# Antibody Fv variants against a HEPN domain-containing protein from Planctomycetia

Target sequence: MSDTRLMDLEAAWREREIEAAKLVADHPSTGLALRIYALEIRLKTLICKTLAIPFLPRQCKTHAIDELIVFTGFSSELDDPANAGIRQNWELLVDFARNRLNGIRYLPAGALDGDDLALYLSALDDPKDGVWTWLSRHP

Starting Fv, with each chain numbered sequentially: VH: QVQLQQSGPELEKPGASVKISCKASGYTFTDYHMNWVKQSHGKSLEWIGLIYPKAGVTSYNQKFRGKATLTVDKSSSTAYMDLLSLTSEDSAVYFCARTGPRPSDFGYWGSGTPVTVSS VL: DIELTQSPAIMSASPGEKVTMTCSASSSVRSVHWYQQKSGTSPKRWIYDTSNLDSGVPGRFSGSGSGNSYSLTISSVEAEDDATYYCQQSSNSPRTFGSGTKVEIK

Here is the predicted structure of the unmutated complex.
Amino acid sequence: MSDTRLMDLEAAWREREIEAAKLVADHPSTGLALRIYALEIRLKTLICKTLAIPFLPRQCKTHAIDELIVFTGFSSELDDPANAGIRQNWELLVDFARNRLNGIRYLPAGALDGDDLALYLSALDDPKDGVWTWLSRHP
Amino acid sequence: QVQLQQSGPELEKPGASVKISCKASGYTFTDYHMNWVKQSHGKSLEWIGLIYPKAGVTSYNQKFRGKATLTVDKSSSTAYMDLLSLTSEDSAVYFCARTGPRPSDFGYWGSGTPVTVSS
Amino acid sequence: DIELTQSPAIMSASPGEKVTMTCSASSSVRSVHWYQQKSGTSPKRWIYDTSNLDSGVPGRFSGSGSGNSYSLTISSVEAEDDATYYCQQSSNSPRTFGSGTKVEIK
Repeated sequence: MSDTRLMDLEAAWREREIEAAKLVADHPSTGLALRIYALEIRLKTLICKTLAIPFLPRQCKTHAIDELIVFTGFSSELDDPANAGIRQNWELLVDFARNRLNGIRYLPAGALDGDDLALYLSALDDPKDGVWTWLSRHP
Repeated sequence: QVQLQQSGPELEKPGASVKISCKASGYTFTDYHMNWVKQSHGKSLEWIGLIYPKAGVTSYNQKFRGKATLTVDKSSSTAYMDLLSLTSEDSAVYFCARTGPRPSDFGYWGSGTPVTVSS
Repeated sequence: DIELTQSPAIMSASPGEKVTMTCSASSSVRSVHWYQQKSGTSPKRWIYDTSNLDSGVPGRFSGSGSGNSYSLTISSVEAEDDATYYCQQSSNSPRTFGSGTKVEIK
């Protein structure tokens, strides 16, 4: 049984955000990882909403956020010069998800540099150019 | 179009500090990361760190923590690097470099600021 | 730190020759970028994301590779190609550069 329902995805990213908020101060690597998992799940909800279907298509069962953004229908917004700051933050998070996220689970607590943490959290949450902020402007 | 104008050569004594500037023009300063790179004589390029001007958030190569401090003045579109407690090993050319559309590369480079530390 | 080893360190070529230089990473990376630096000048982005030529870069240049192994090829060198070429990665922090390949045109 592999139905991935929109309503479950909606609950799941909210749960990851709550967990991340509790962990980021004392366990920043795990907190950030949960924020990226929440981002992936949020993109999947946006895909379902764009397609107007109550479940995630099999082709969208990937962890690659740079693939998922295409299926949302919003990827072209990143090419707008007015969104250059969002584009910078998006690409930073893509690079993190591709190259560093999986390695964190094999490292001890505190392995993520504190300055890098602040950079990635800013990429998510900046009031104007945060990726999470940007995606939250969509239904 | 994009221009990064760096401050001129510095000659300093060991133990001194220096502040290097990088004035940006031709783009929205706060939208792109600004990187700093060291090039020593006979050595490859070394990434020092970056600053995201909009948030003032920095990320440093651990090798340069305590040596370099990155700041910006958004009103003048200028990035700064302070080098502290200079030694002869800090003698190099220092470049500022703005990212391209993706933050992984260095799309635009400043003219370079030579720093010479002599006893 | 991911170490990028460039080979050869120095090469000589005559105009019209094909040259290839390599960039080997100590761990797998997603892509590399290449920079050209002429004596006394700042580096210039030359090839980004492994294979994309930057604006104004002559078509005789190409980049390829994946994982641990990348290369830059000049199909038919010209006198203006006399420079040092550096590879660079940002897949892991800190960002790192290769030691450079100096191309001397006779």

All structures and effects described here come from computation, and none has been measured.

## CDR-H1 and the loops around it

For this binder, heavy-chain Y32F/T58L/S104G is predicted to hinder binding severely. In the starting design, Y32 rests against target A84 and Q88, while T58 and S104 only graze target D115 and D95, respectively. Each change removes a hydroxyl, and the glycine may also loosen CDR-H3. The variant cannot be placed reliably on the target, and the loss cannot be assigned to any one change.

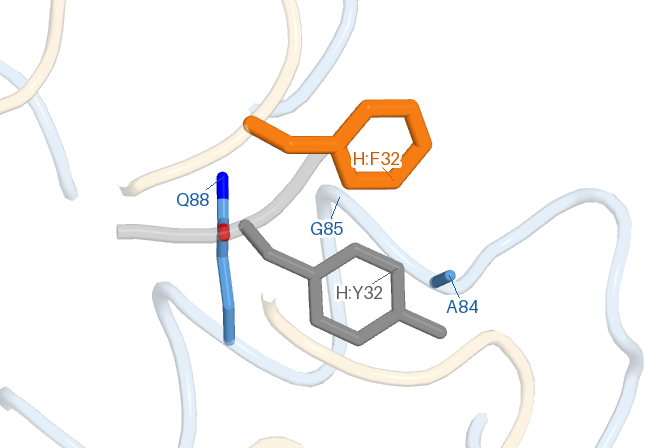
Heavy-chain Y32F near target A84, G85 and Q88, with the old side chain in gray, the new one in orange and target residues in blue. Only one of the repeated predictions is pictured each time, with dashes for its possible hydrogen bonds; the text goes by what most predictions agree on, which may be fewer bonds.

If heavy-chain Y32H is tested alone, it should come out far behind the best design so far, which is still the starting Fv. Histidine offers a smaller, more polar ring to target A84 and Q88. Its position is uncertain, but the result suggests that the broad face of tyrosine matters here.

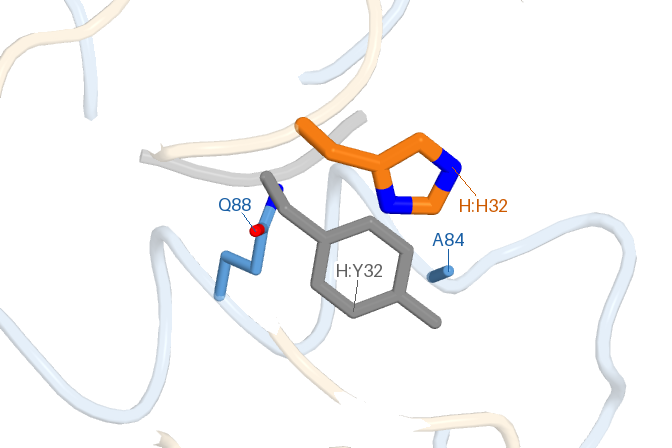
Heavy-chain Y32H beside target A84 and Q88.

As for heavy-chain S104R, the binder ends up with worse predicted binding. The serine lies just within reach of target D95, which arginine could in principle pair with. No dependable structure supports such a pair, and the long side chain may be hard to accommodate.

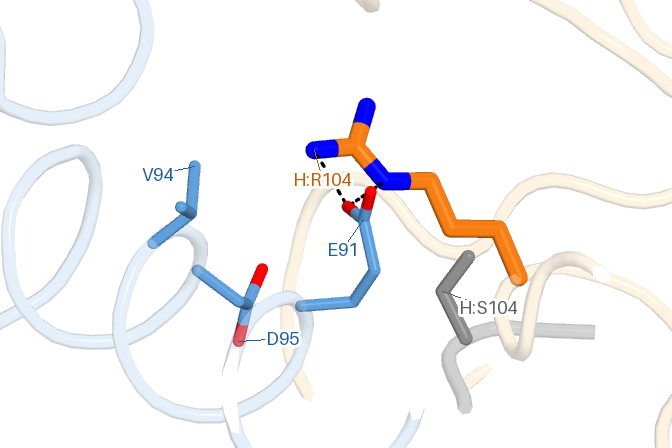
Heavy-chain S104R with target E91, V94 and D95.

When light-chain N92R is introduced, the modelled complex is much weaker. The asparagine only brushes target N99, and the arginine variant has no well-defined binding mode. Added positive charge near target R98 and R100 is a possible cause.

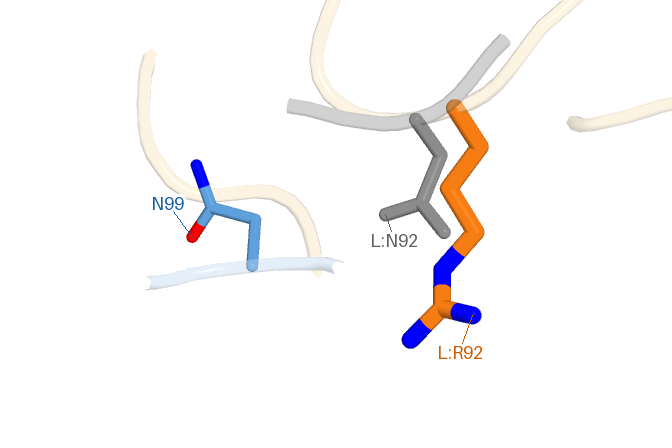
Light-chain N92R next to target N99.

The expected effect of heavy-chain H33F on affinity is detrimental. The histidine loosely borders target Q88, N89, L92 and L119, whereas phenylalanine settles against L92. That nonpolar contact looks suitable, but the ring cannot hydrogen-bond to the neighboring amides, which may outweigh the packing.

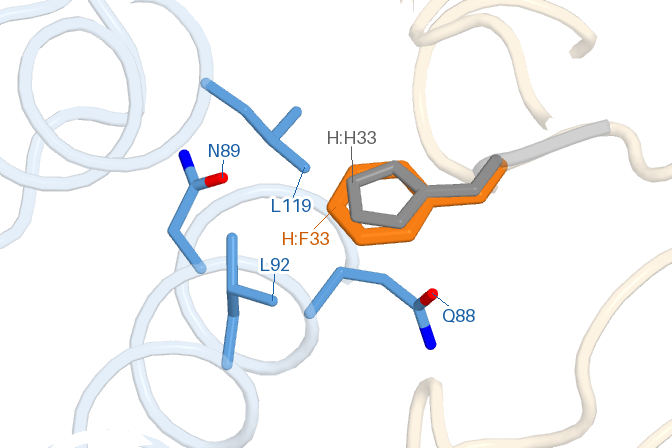
Heavy-chain H33F among target Q88, N89, L92 and L119.

Heavy-chain D31N/Y32H with light-chain S93D is a large predicted loss for binding. Heavy-chain D31 lies against target A84 and G85, close to the like charge of D129, so neutralizing it might relieve repulsion. However, the light-chain change puts an acid where serine skims target D116, and heavy-chain Y32H is already very costly alone. With the complex unresolved, the other changes cannot be judged separately.

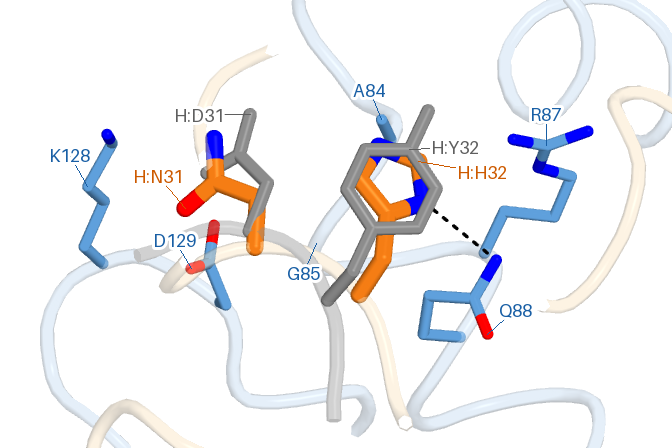
Heavy-chain D31N/Y32H with target A84, G85, R87, Q88, K128 and D129.

## CDR-H3, CDR-H2 and the light-chain edge

For this binder, heavy-chain H33Y/P101H/P103R is expected to hinder binding greatly. Heavy-chain P101 hydrogen-bonds through its backbone to target Q88, P103 sits against target E91 and L92, and H33 makes only light contact. No reliable arrangement emerges for the variant. Replacing both prolines may unsettle CDR-H3, so the outcome says little about tyrosine at position 33.

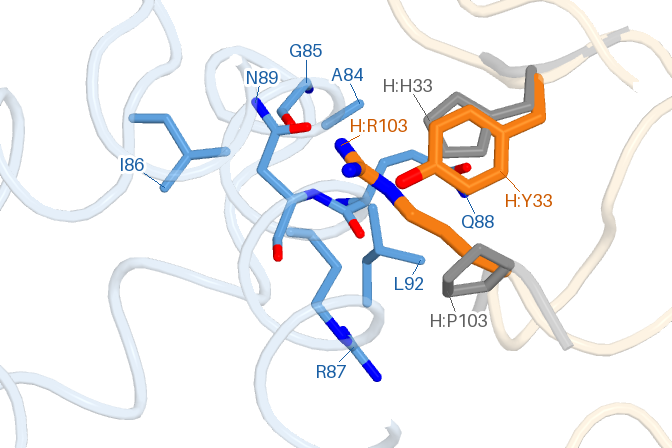
Heavy-chain P103R and H33Y, overlaid on the earlier design's pose, with target A84 through N89 and L92.

If heavy-chain H33F/T99G with light-chain P94S is tested, it should fall far behind the best design so far. It repeats the unfavorable phenylalanine and removes the heavy-chain threonine that hydrogen-bonds to target Q88. Light-chain P94 has no lasting target contact, though it may shape its loop. The docking is too uncertain to separate these effects.

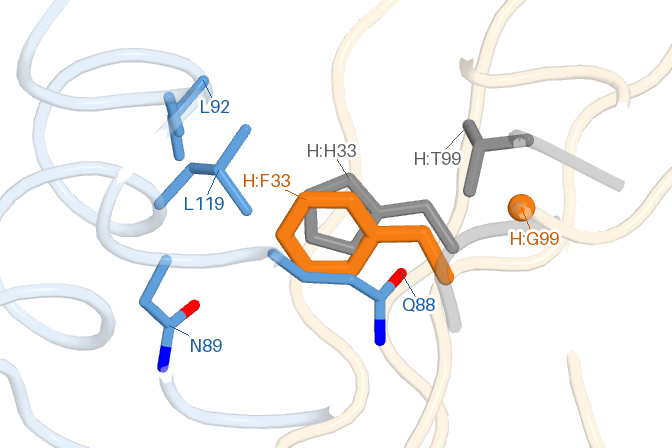
Heavy-chain H33F/T99G near target Q88, N89, L92 and L119.

As for heavy-chain K54F/R102K with light-chain S91A, the binder is predicted to bind far worse. Phenylalanine cannot keep the salt bridge from heavy-chain K54 to target D129, and lysine lacks the flat guanidinium of R102, which lies against target E91. Light-chain S91 has only glancing contact with target N99 and R100. The new contacts cannot be established, leaving the cause open.

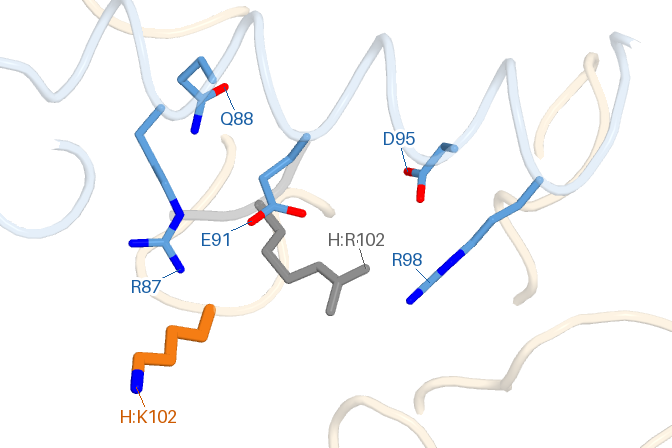
Heavy-chain R102K, superimposed on the earlier design's pose, with target R87, Q88, E91, D95 and R98.

When heavy-chain Y52F/T58V and light-chain R30Y are introduced, the computed complex is much weaker and its geometry is uncertain. Heavy-chain Y52 both contacts and hydrogen-bonds to target N89, so losing its hydroxyl is a plausible cost. T58V removes another hydroxyl near target D115. Light-chain R30Y eliminates a like-charge pairing with target R98, but any benefit is hidden in the combination.

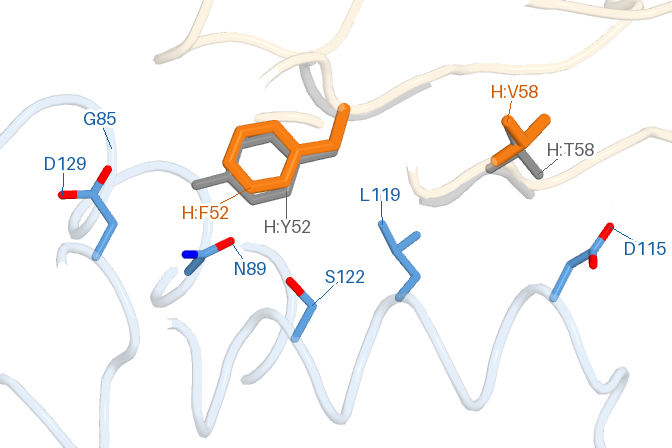
Heavy-chain Y52F/T58V with target G85, N89, D115, L119, S122 and D129.

The predicted effect on affinity of heavy-chain T99I with light-chain R30F/S91R is detrimental. Isoleucine cannot reproduce the threonine's hydrogen bond to target Q88. The light-chain changes remove a positive charge beside target R98 but add one near R100. Either the lost bond or the relocated charge could contribute, although the variant yields no trustworthy structure.

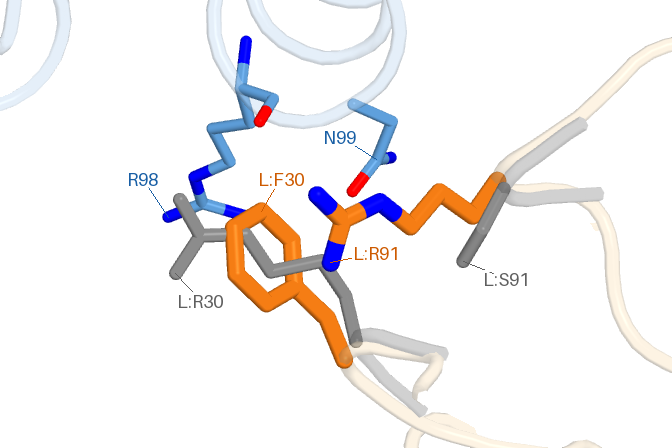
Light-chain S91R/R30F, placed on the earlier design's pose, beside target R98 and N99.

## The D126–D129 loop and the Q88–D95 helix of the target

Heavy-chain K54N is a large predicted gain for binding. The lysine's salt bridge to target D129 gives way to a hydrogen bond from asparagine to target D126, and heavy-chain D31 gains a salt bridge with target K128. This target loop carries both charges, so a short, neutral side chain may suit it better and allow K128 to approach the binder's acid. The variant becomes the best design so far, and N54 is carried forward.

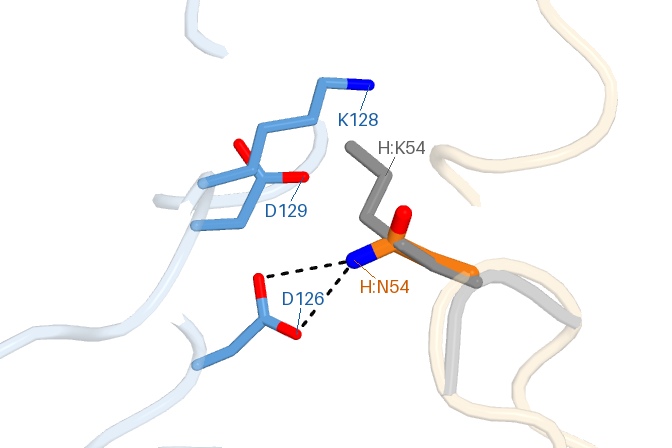
Heavy-chain K54N facing target D126, K128 and D129.

For this binder, heavy-chain R102E is predicted to hinder binding sharply. In the best design so far, R102 lies against target E91 and forms a salt bridge with it. Glutamate would turn that attraction into repulsion, a likely reason for the loss, though the variant's own placement is unclear.

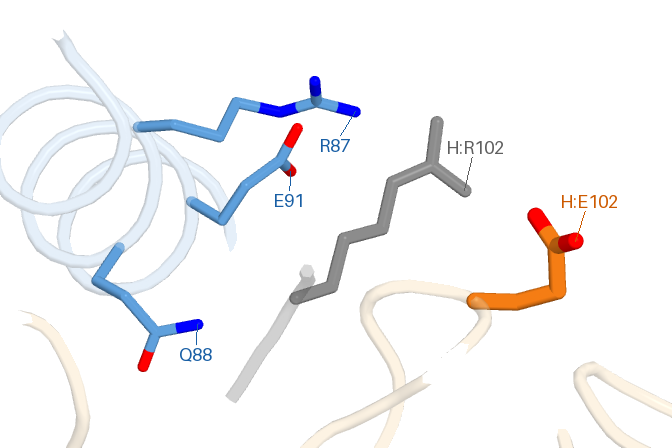
Heavy-chain R102E, laid over the earlier design's pose, with target R87, Q88 and E91.

If heavy-chain N54K/T99N/F106L is tested, it should finish far behind the best design so far. Restoring lysine undoes the favorable change next to target D126, and asparagine may not match the geometry of the bond from T99 to target Q88. Heavy-chain F106 has no persistent target contact. The complex is poorly defined, and the reversion alone could account for much of the loss.

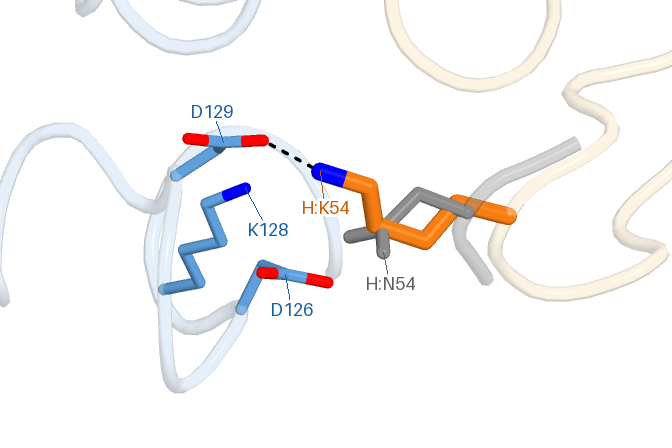
Heavy-chain N54K beside target D126, K128 and D129.

As for heavy-chain H33Y/F106L with light-chain S31Y, the binder ends up with better predicted binding. Heavy-chain Y33 keeps the contact that histidine makes with target L92 in the best design so far, and adds a hydrogen bond to N89, which phenylalanine could not supply. Light-chain Y31 hydrogen-bonds to target D95, where serine made no regular contact. Heavy-chain position 106 still does not engage the target. Both new bonds plausibly help, but neither is isolated. All three changes are carried forward in the new best design so far.

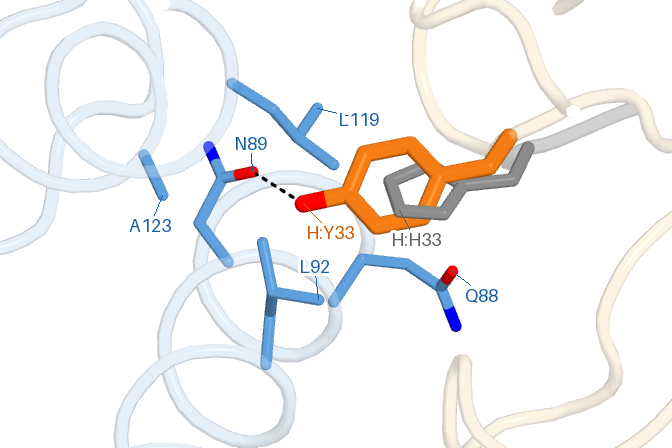
Heavy-chain H33Y with target Q88, N89, L92, L119 and A123.

When heavy-chain Y33H/N54K and light-chain D54A are introduced, the modelled complex is far weaker. Heavy-chain H33 retains contact with target L92 but loses the bond to N89. Heavy-chain K54 trades the bond to target D126 for a salt bridge with D129 and sits near the like charge of K128, consistent with lysine being a poor fit for this loop. Light-chain position 54 stays clear of the target either way. None of these changes is kept.

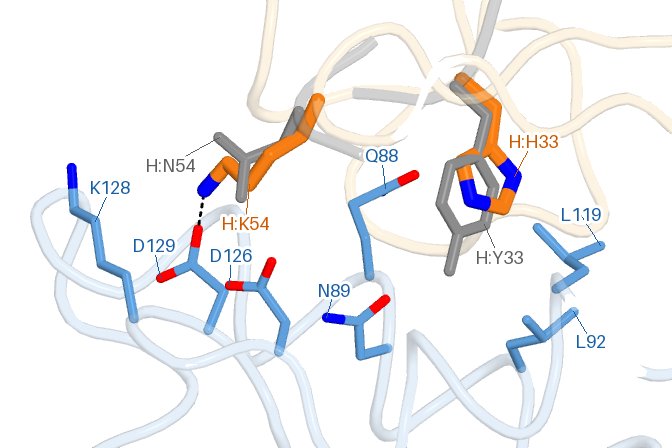
Heavy-chain Y33H/N54K with target Q88, N89, L92, L119, D126, K128 and D129.

## The interface as a whole

The best design overall carries heavy-chain H33Y/K54N/F106L and light-chain S31Y. Its interface is modelled with confidence, and it is predicted to bind far better than the starting Fv.

Final sequence: VH: QVQLQQSGPELEKPGASVKISCKASGYTFTDYYMNWVKQSHGKSLEWIGLIYPNAGVTSYNQKFRGKATLTVDKSSSTAYMDLLSLTSEDSAVYFCARTGPRPSDLGYWGSGTPVTVSS VL: DIELTQSPAIMSASPGEKVTMTCSASSSVRYVHWYQQKSGTSPKRWIYDTSNLDSGVPGRFSGSGSGNSYSLTISSVEAEDDATYYCQQSSNSPRTFGSGTKVEIK

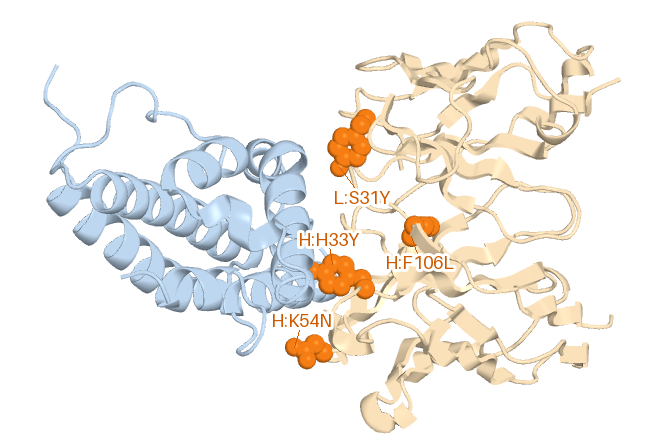
The final complex, with the target in pale blue, the binder in pale orange and side chains that differ from the start as orange spheres.

Along the target's Q88–D95 helix, the predictions favor side chains that combine packing with polar contacts. Heavy-chain Y32 covers target A84 and Q88, heavy-chain Y33 and Y52 hydrogen-bond to N89, and light-chain Y31 reaches D95. In CDR-H3, T99 and the backbone of G100 and P101 hold target Q88, P103 rests on E91 and L92, and position 102 needs a positive partner for E91.

At the target's D126–D129 loop, the predictions favor a short, neutral amide at heavy-chain 54, accompanied by an acid at heavy-chain 31 that pairs with K128. Heavy-chain L50 and V57 cover target L119, S59 bonds to D116, and R65 pairs with D113 and D115, although these binder positions are not varied.

The clearest things to avoid are histidine at heavy-chain 32, phenylalanine at 33, lysine at 54, glutamate at 102, and arginine at heavy-chain 104 or light-chain 92. Replacing heavy-chain T99 or the CDR-H3 prolines also looks risky, though that evidence comes only from combined changes.